Editing a nanobody against restriction alleviation protein Lar

Target, Lar from Eubacteriales: MKWLRNLESLSECDKVGSCPFCGSNDTGYNATKVNGDMGYVVIWCNECKKFYVISRAKITEKMKNSQDVPKGIF

Starting nanobody: DVQLVESGGGLVQPGGSLRLSCAASGFTFSNYDMSWFRQAPGKEREFIGAIDSIDGSTYYAVSEKGRFTISRDNSKNTLYLQMNSLRPEDTAVYYCAAFPSPYSSDERGDEQYWGQGTLVTVSS

This is the structural model for those sequences.
């Protein structure tokens, strides 16, 4: 799947990285804990508006740049 | 050949309950994380919650405040949303969506599927 490297980079380095569809670096994420360290993550590109929702994600202490999902992404 | 078809929407009074269904076909349902979204008139589409493909754990957006329950039945290829204590602000078109699990290698491309939606109207 196209977002796999972005998910790995986010979990290890707190960086979504480049959009796998358009190459833009203008990307972001929302990480929400639901139960203990587990929750869901939304990742998106602000240029092409593609996004992905992953459930059953481990929300790490390194994830310090979570933001609300901007208008126009969903 | 992929289809997600929501059903169960309709008119309900405040305080009432509805159960929505999403019938899936054309893909391996058990390999997909399933989600519910909704869109009220004039508003952005909103994430409600998800149920994962691995152990069926559920993850709800903070805004739903515990009134909704997501479940799935892999033997019937069906996703459910139980909505209780409905309020007028819950009026929206409700969509189911399928996202490939990052822990599965079976799917490629965009890999996201969407239903056409079912309308829920909460009004007295």

The site centres on the target strand F51 to I54 and the adjoining loop residues S55 and R56. The binder's CDR3 lies along that strand and reaches target M1 and L7, while CDR1 and CDR2 meet the loop. Binder framework residues cover target Y40, F51, V53 and F74.

All structures and binding outcomes here are computed, not measured. Numbering is sequential along each chain, not by an antibody scheme. Each trial edits the parent sequence, meaning the best binder so far.

Trial 1. The binder bearing I54→R/G109→S/Q112→L is predicted to engage the target less tightly than the parent sequence. Arginine replaces a nonpolar contact with target R56 by a like charge, and leucine trades a hydrogen bond to the target F51 backbone for packing. Position 109 stays off the interface. No single edit can be blamed.

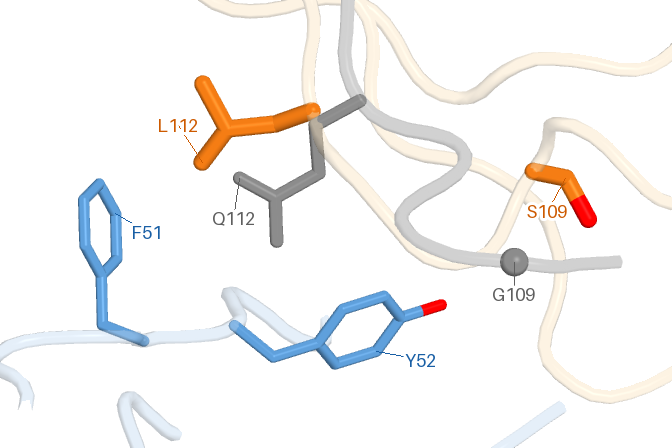
Q112→L and G109→S with target F51 and Y52, showing old side chains in gray, new ones in orange and target residues in blue. In every panel, a dashed line is a polar contact in that particular model; the text follows the consensus of the predictions, so the two can differ.

Trial 2. In the computational screen, T58→I/Y103→M is predicted to weaken binding. Position 58 only grazes target V34 either way, and methionine loses the tyrosine's faint contact with target R56. These small changes do not readily explain the result.

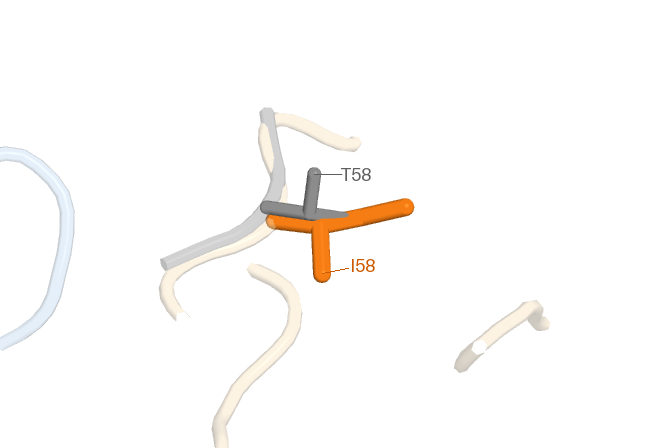
T58→I, with no target residue near enough to draw.

Trial 3. With D52→Y/Y59→L/P102→Y, the binder is a far weaker predicted hit than the parent sequence. It cannot be placed reliably, so its new contacts are unknown. Binder D52 originally meets target R56, P102 meets target M1, L7 and I54, and Y59 spans target V34, M38, G39, Y40, S55 and R56. Leucine may cover that broad patch poorly, and the added rings may crowd their sites.

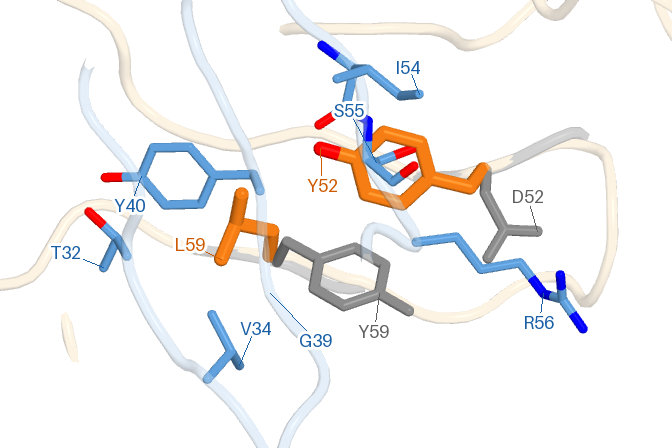
Y59→L and D52→Y overlaid on the parent pose, with target T32, V34, G39, Y40 and I54 to R56.

Trial 4. As long as D52→L/I54→E is included, the binder is expected to fall far short of the parent sequence. Both original residues rest against target R56, and the variant has no dependable placement. Glutamate might seem to suit that arginine, but it does not rescue a design that also loses the acidic D52.

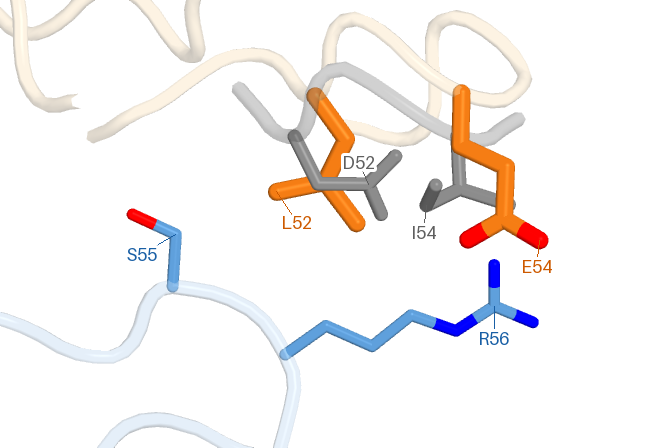
D52→L and I54→E with target S55 and R56.

Trial 5. The binder bearing D33→Y/P102→W is predicted to engage far less tightly than the parent sequence. Binder D33 hydrogen-bonds to target S55, and P102 fits against target M1, L7 and I54. With large aromatics at both positions no convincing complex forms, possibly for lack of room.

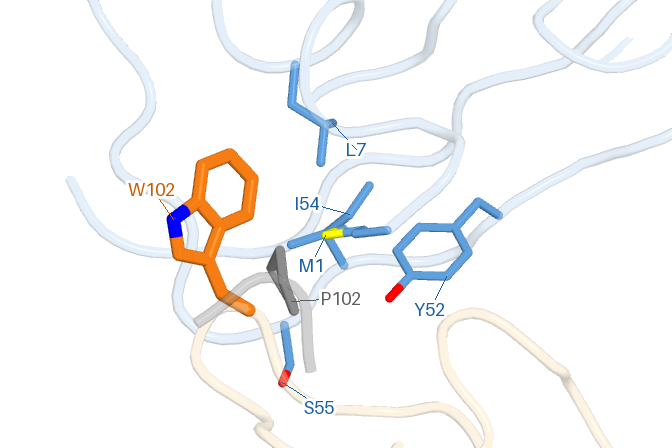
P102→W with target M1, L7, Y52, I54 and S55.

Trial 6. I54→R/P100→L/E111→M is predicted to strengthen binding. Where glutamate has no lasting contact, M111 lies against target M1, K2 and Y52. L100 keeps the backbone hydrogen bond to target Y52 but loses proline's packing there. R54 leans on target R56 despite their like charges, and binder D52 gains a hydrogen bond to target S55. Methionine's flexible nonpolar chain is a plausible, though not isolated, source of the gain. All three edits carry forward.

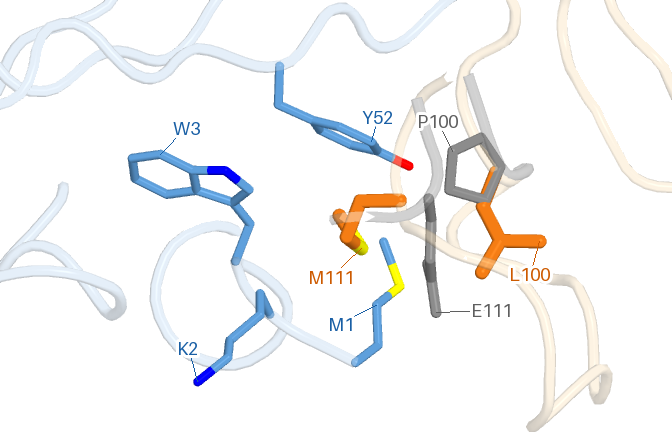
E111→M and P100→L with target M1, K2, W3 and Y52.

Trial 7. With R54→Y/E107→P, the binder is a stronger predicted hit than the parent sequence. Tyrosine keeps the contact with target R56 without the repulsion, and aromatic rings generally pair well with arginine. Position 107 stays off the target, though proline may stiffen CDR3. Binder D33 and D52 lose their hydrogen bonds to target S55. Both edits are kept.

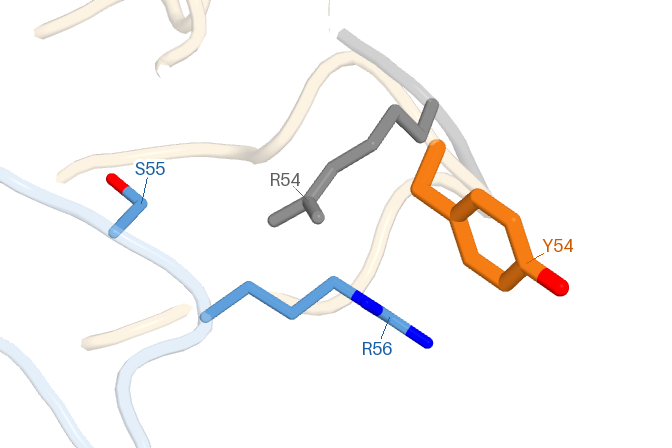
R54→Y with target S55 and R56.

Trial 8. With Y103→R/S105→D/Q112→E included, the binder is expected to outbind the parent sequence. Y103, which by now hydrogen-bonds to the target R56 backbone, gives way to an arginine that bonds to the target S55 backbone, near R56's like charge. Position 105 stays uninvolved, and E112 loses glutamine's bond to target F51. Binder D33 and D52 regain their bonds to target S55, a network that may outweigh those costs. All three edits join the parent sequence.

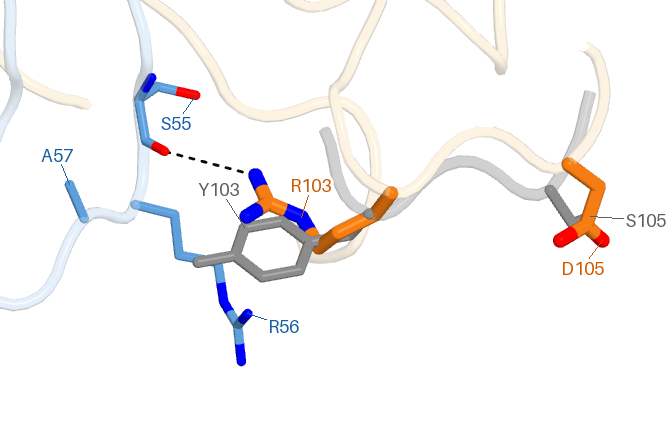
Y103→R and S105→D with target S55, R56 and A57.

Trial 9. The binder bearing D55→S/Y59→W/P102→Y is predicted to hold the target far less tightly than the parent sequence. Serine gives up the salt bridge to target R56. W59 bonds to the target S55 backbone but leaves M38, G39, Y40 and R56, while Y102 exchanges target L7 for I54. Binder Y54 also comes away from target R56, suggesting that a loosened grip on this arginine contributes.

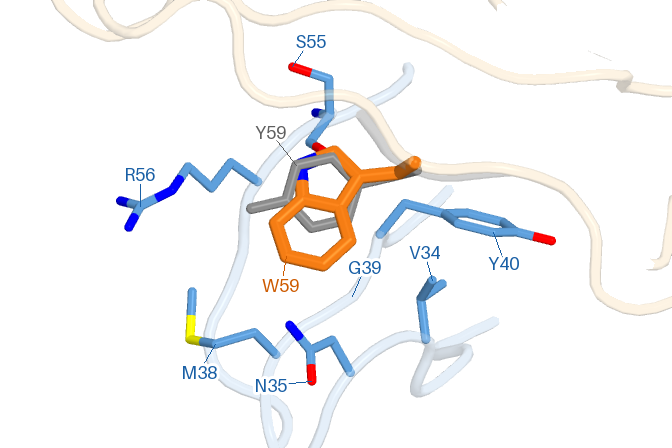
Y59→W with target V34, N35, M38, G39, Y40, S55 and R56.

Trial 10. D52→N/R103→D/E112→G is predicted to weaken binding sharply. Binder D52 and R103 both hydrogen-bond to target S55, whereas E112 only brushes target F51. The variant's position is uncertain, but changing the charge of both bonding partners could disrupt that network.

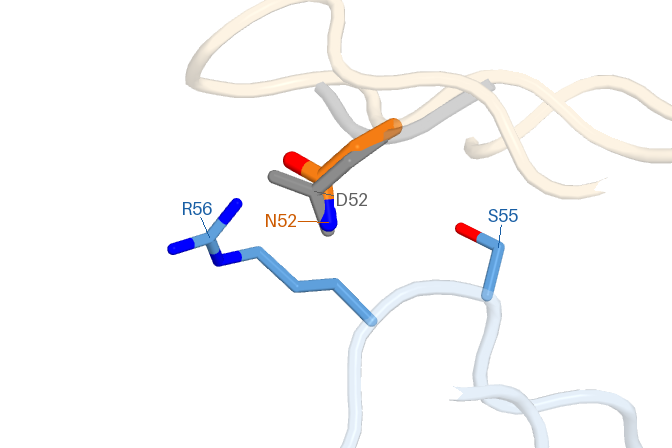
D52→N with target S55 and R56.

Trial 11. With D55→I/P102→A/R103→G, the binder is a much weaker predicted hit than the parent sequence. Isoleucine cannot form the salt bridge to target R56, alanine offers less surface to target M1 and L7, and glycine has no side chain to reach target S55. CDR3 may also become floppier, though no reliable structure is available to check.

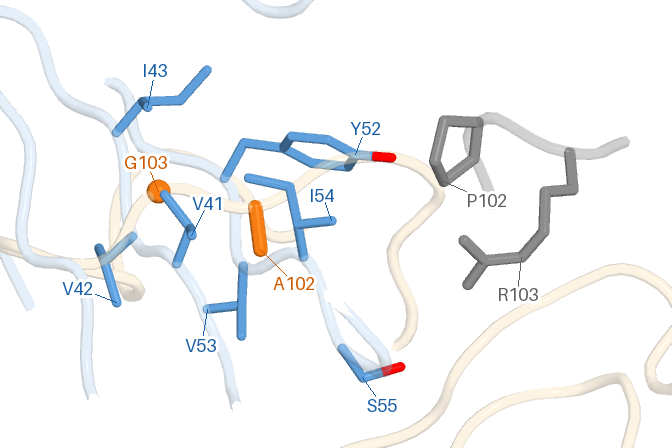
P102→A and R103→G overlaid on the parent pose, with target V41 to I43 and Y52 to S55.

Trial 12. As long as D52→N/L100→V/R103→K is included, the binder is expected to underperform the parent sequence by a wide margin. These conservative edits all affect hydrogen-bonding positions, 52 and 103 at target S55 and 100 at target Y52. No clear binding mode emerges, so exact charge and shape may matter here.

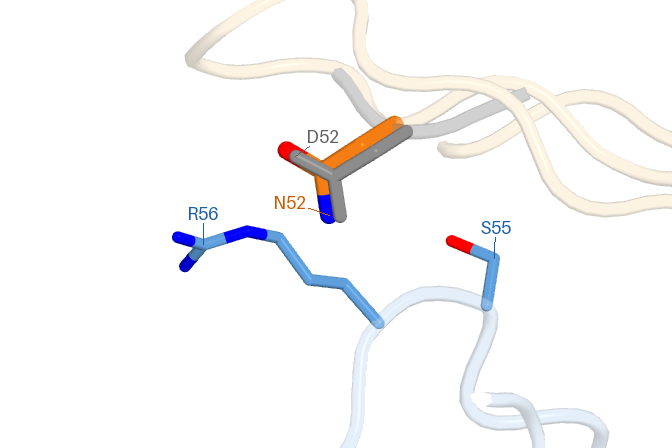
D52→N with target S55 and R56.

Trial 13. The binder bearing Y54→Q/Y59→H/M111→W is predicted to engage much less tightly than the parent sequence. Beside target R56, one ring disappears and another shrinks. A rigid indole replaces the methionine fitted against target M1, K2, W3 and Y52. Any of these could hurt, and the new contacts are unresolved.

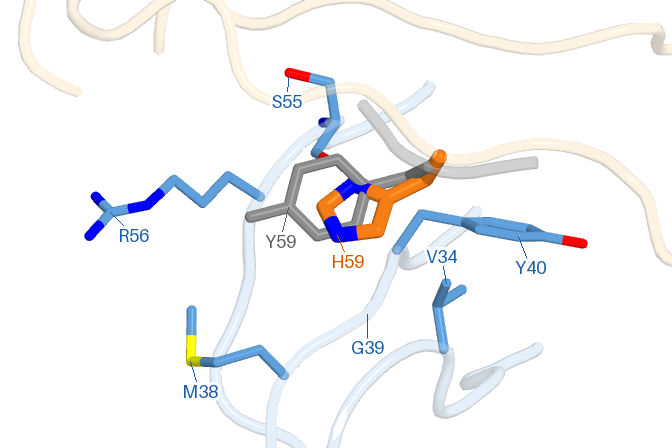
Y59→H with target V34, M38, G39, Y40, S55 and R56.

Trial 14. In the screen, Y59→W/S101→M is predicted to weaken binding greatly. The variant finds no trustworthy orientation. Binder S101 only skims target M1 and Y52, so losing tyrosine's broad fit at 59 is the likelier cause, consistent with trial 9, although methionine's bulk could contribute.

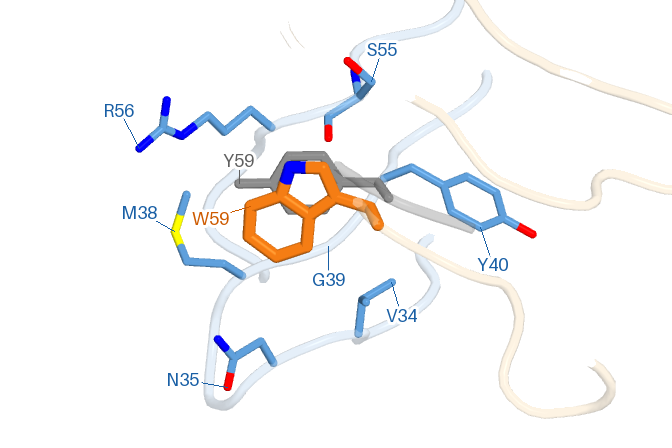
Y59→W with target V34, N35, M38, G39, Y40, S55 and R56.

Trial 15. With D52→S/Y54→S/E112→G, the binder is a far weaker predicted hit than the parent sequence. Serines replace the carboxylate and ring that flank target R56, and glycine removes a side chain with little contact. The complex is poorly defined, perhaps because serines are too small to enclose the arginine.

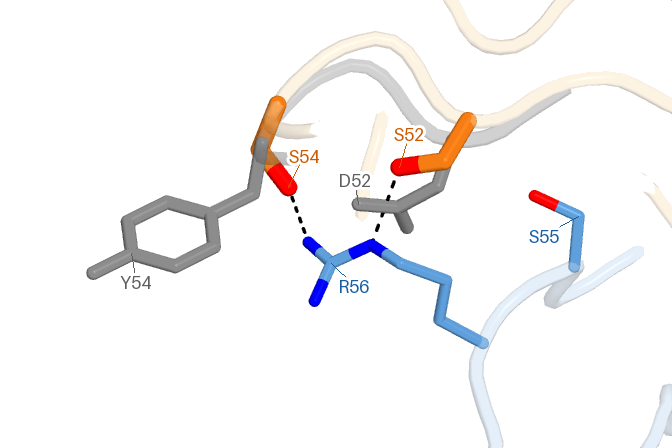
D52→S and Y54→S with target S55 and R56.

Trial 16. With I51→M/S57→N included, the binder is expected to underperform the parent sequence. Position 51 stays in marginal contact with target S55, and 57 loses its light touch on target R56. Binder P102 also leaves target M1, so the effect may be indirect.

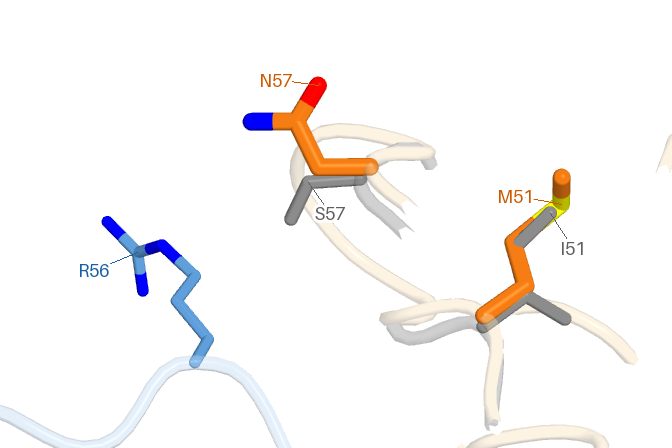
I51→M and S57→N with target R56.

Trial 17. The binder bearing Y54→T/L100→S/M111→I is predicted to engage far less tightly than the parent sequence. Shorter, branched side chains may fail to reach target R56 from 54, or target M1 to W3 from 111. Serine could in principle keep the backbone bond to target Y52, but the placement is too uncertain to tell.

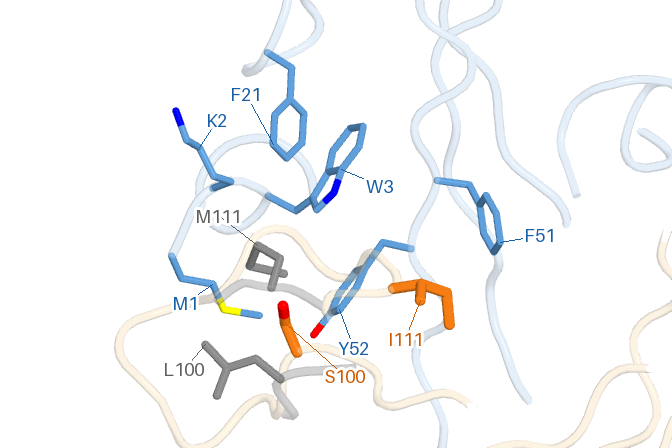
M111→I and L100→S overlaid on the parent pose, with target M1, K2, W3, F21, F51 and Y52.

Trial 18. S35→F/S101→G/R103→S is predicted to weaken binding severely. Binder S35 and S101 sit at the fringes of target V53 and Y52 respectively, while R103 bonds to target S55. No credible complex results. Crowding at 35, a looser CDR3 and loss of that bond are all possible causes.

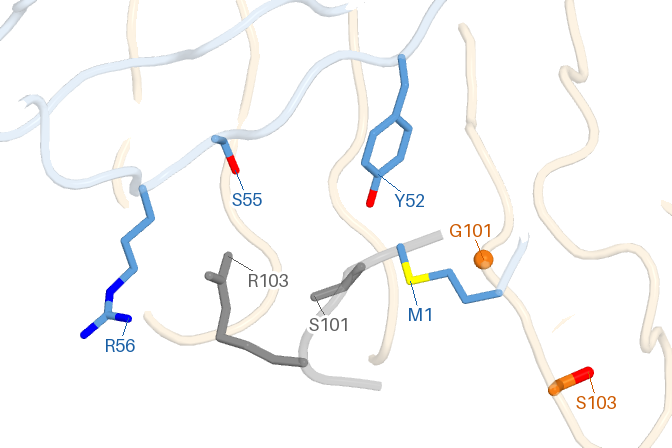
R103→S and S101→G overlaid on the parent pose, with target M1, Y52, S55 and R56.

The best design comes from trial 8 and is predicted to bind far better than the start. Its net edits are I54→Y/P100→L/Y103→R/S105→D/E107→P/E111→M/Q112→E.

Final sequence: DVQLVESGGGLVQPGGSLRLSCAASGFTFSNYDMSWFRQAPGKEREFIGAIDSYDGSTYYAVSEKGRFTISRDNSKNTLYLQMNSLRPEDTAVYYCAAFLSPRSDDPRGDMEYWGQGTLVTVSS

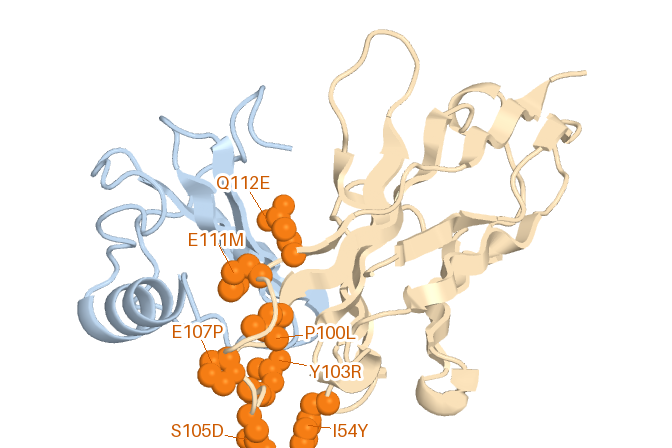
The whole final complex, with the target pale blue, the binder pale orange and side chains that differ from the start as orange spheres.

The predictions favor a binder that surrounds target S55 and R56, though grouped edits make each single-position preference an inference. Binder D33, D52 and R103 supply hydrogen bonds to the serine, while D55 offers the arginine a negative charge and Y54 an aromatic ring. Binder Y59 extends that cover to target V34 and M38 to Y40.

Elsewhere, they favor aromatic binder residues F37, F47, F99 and W114 over target F51, V53 and F74, plus a backbone hydrogen bond from position 100 to target Y52. A compact P102 and a flexible, nonpolar M111 suit the target's N-terminus. They disfavor designs that remove the acids at 33, 52 or 55, replace Y59, shrink Y54 or R103, or put large rings at 102 or 111.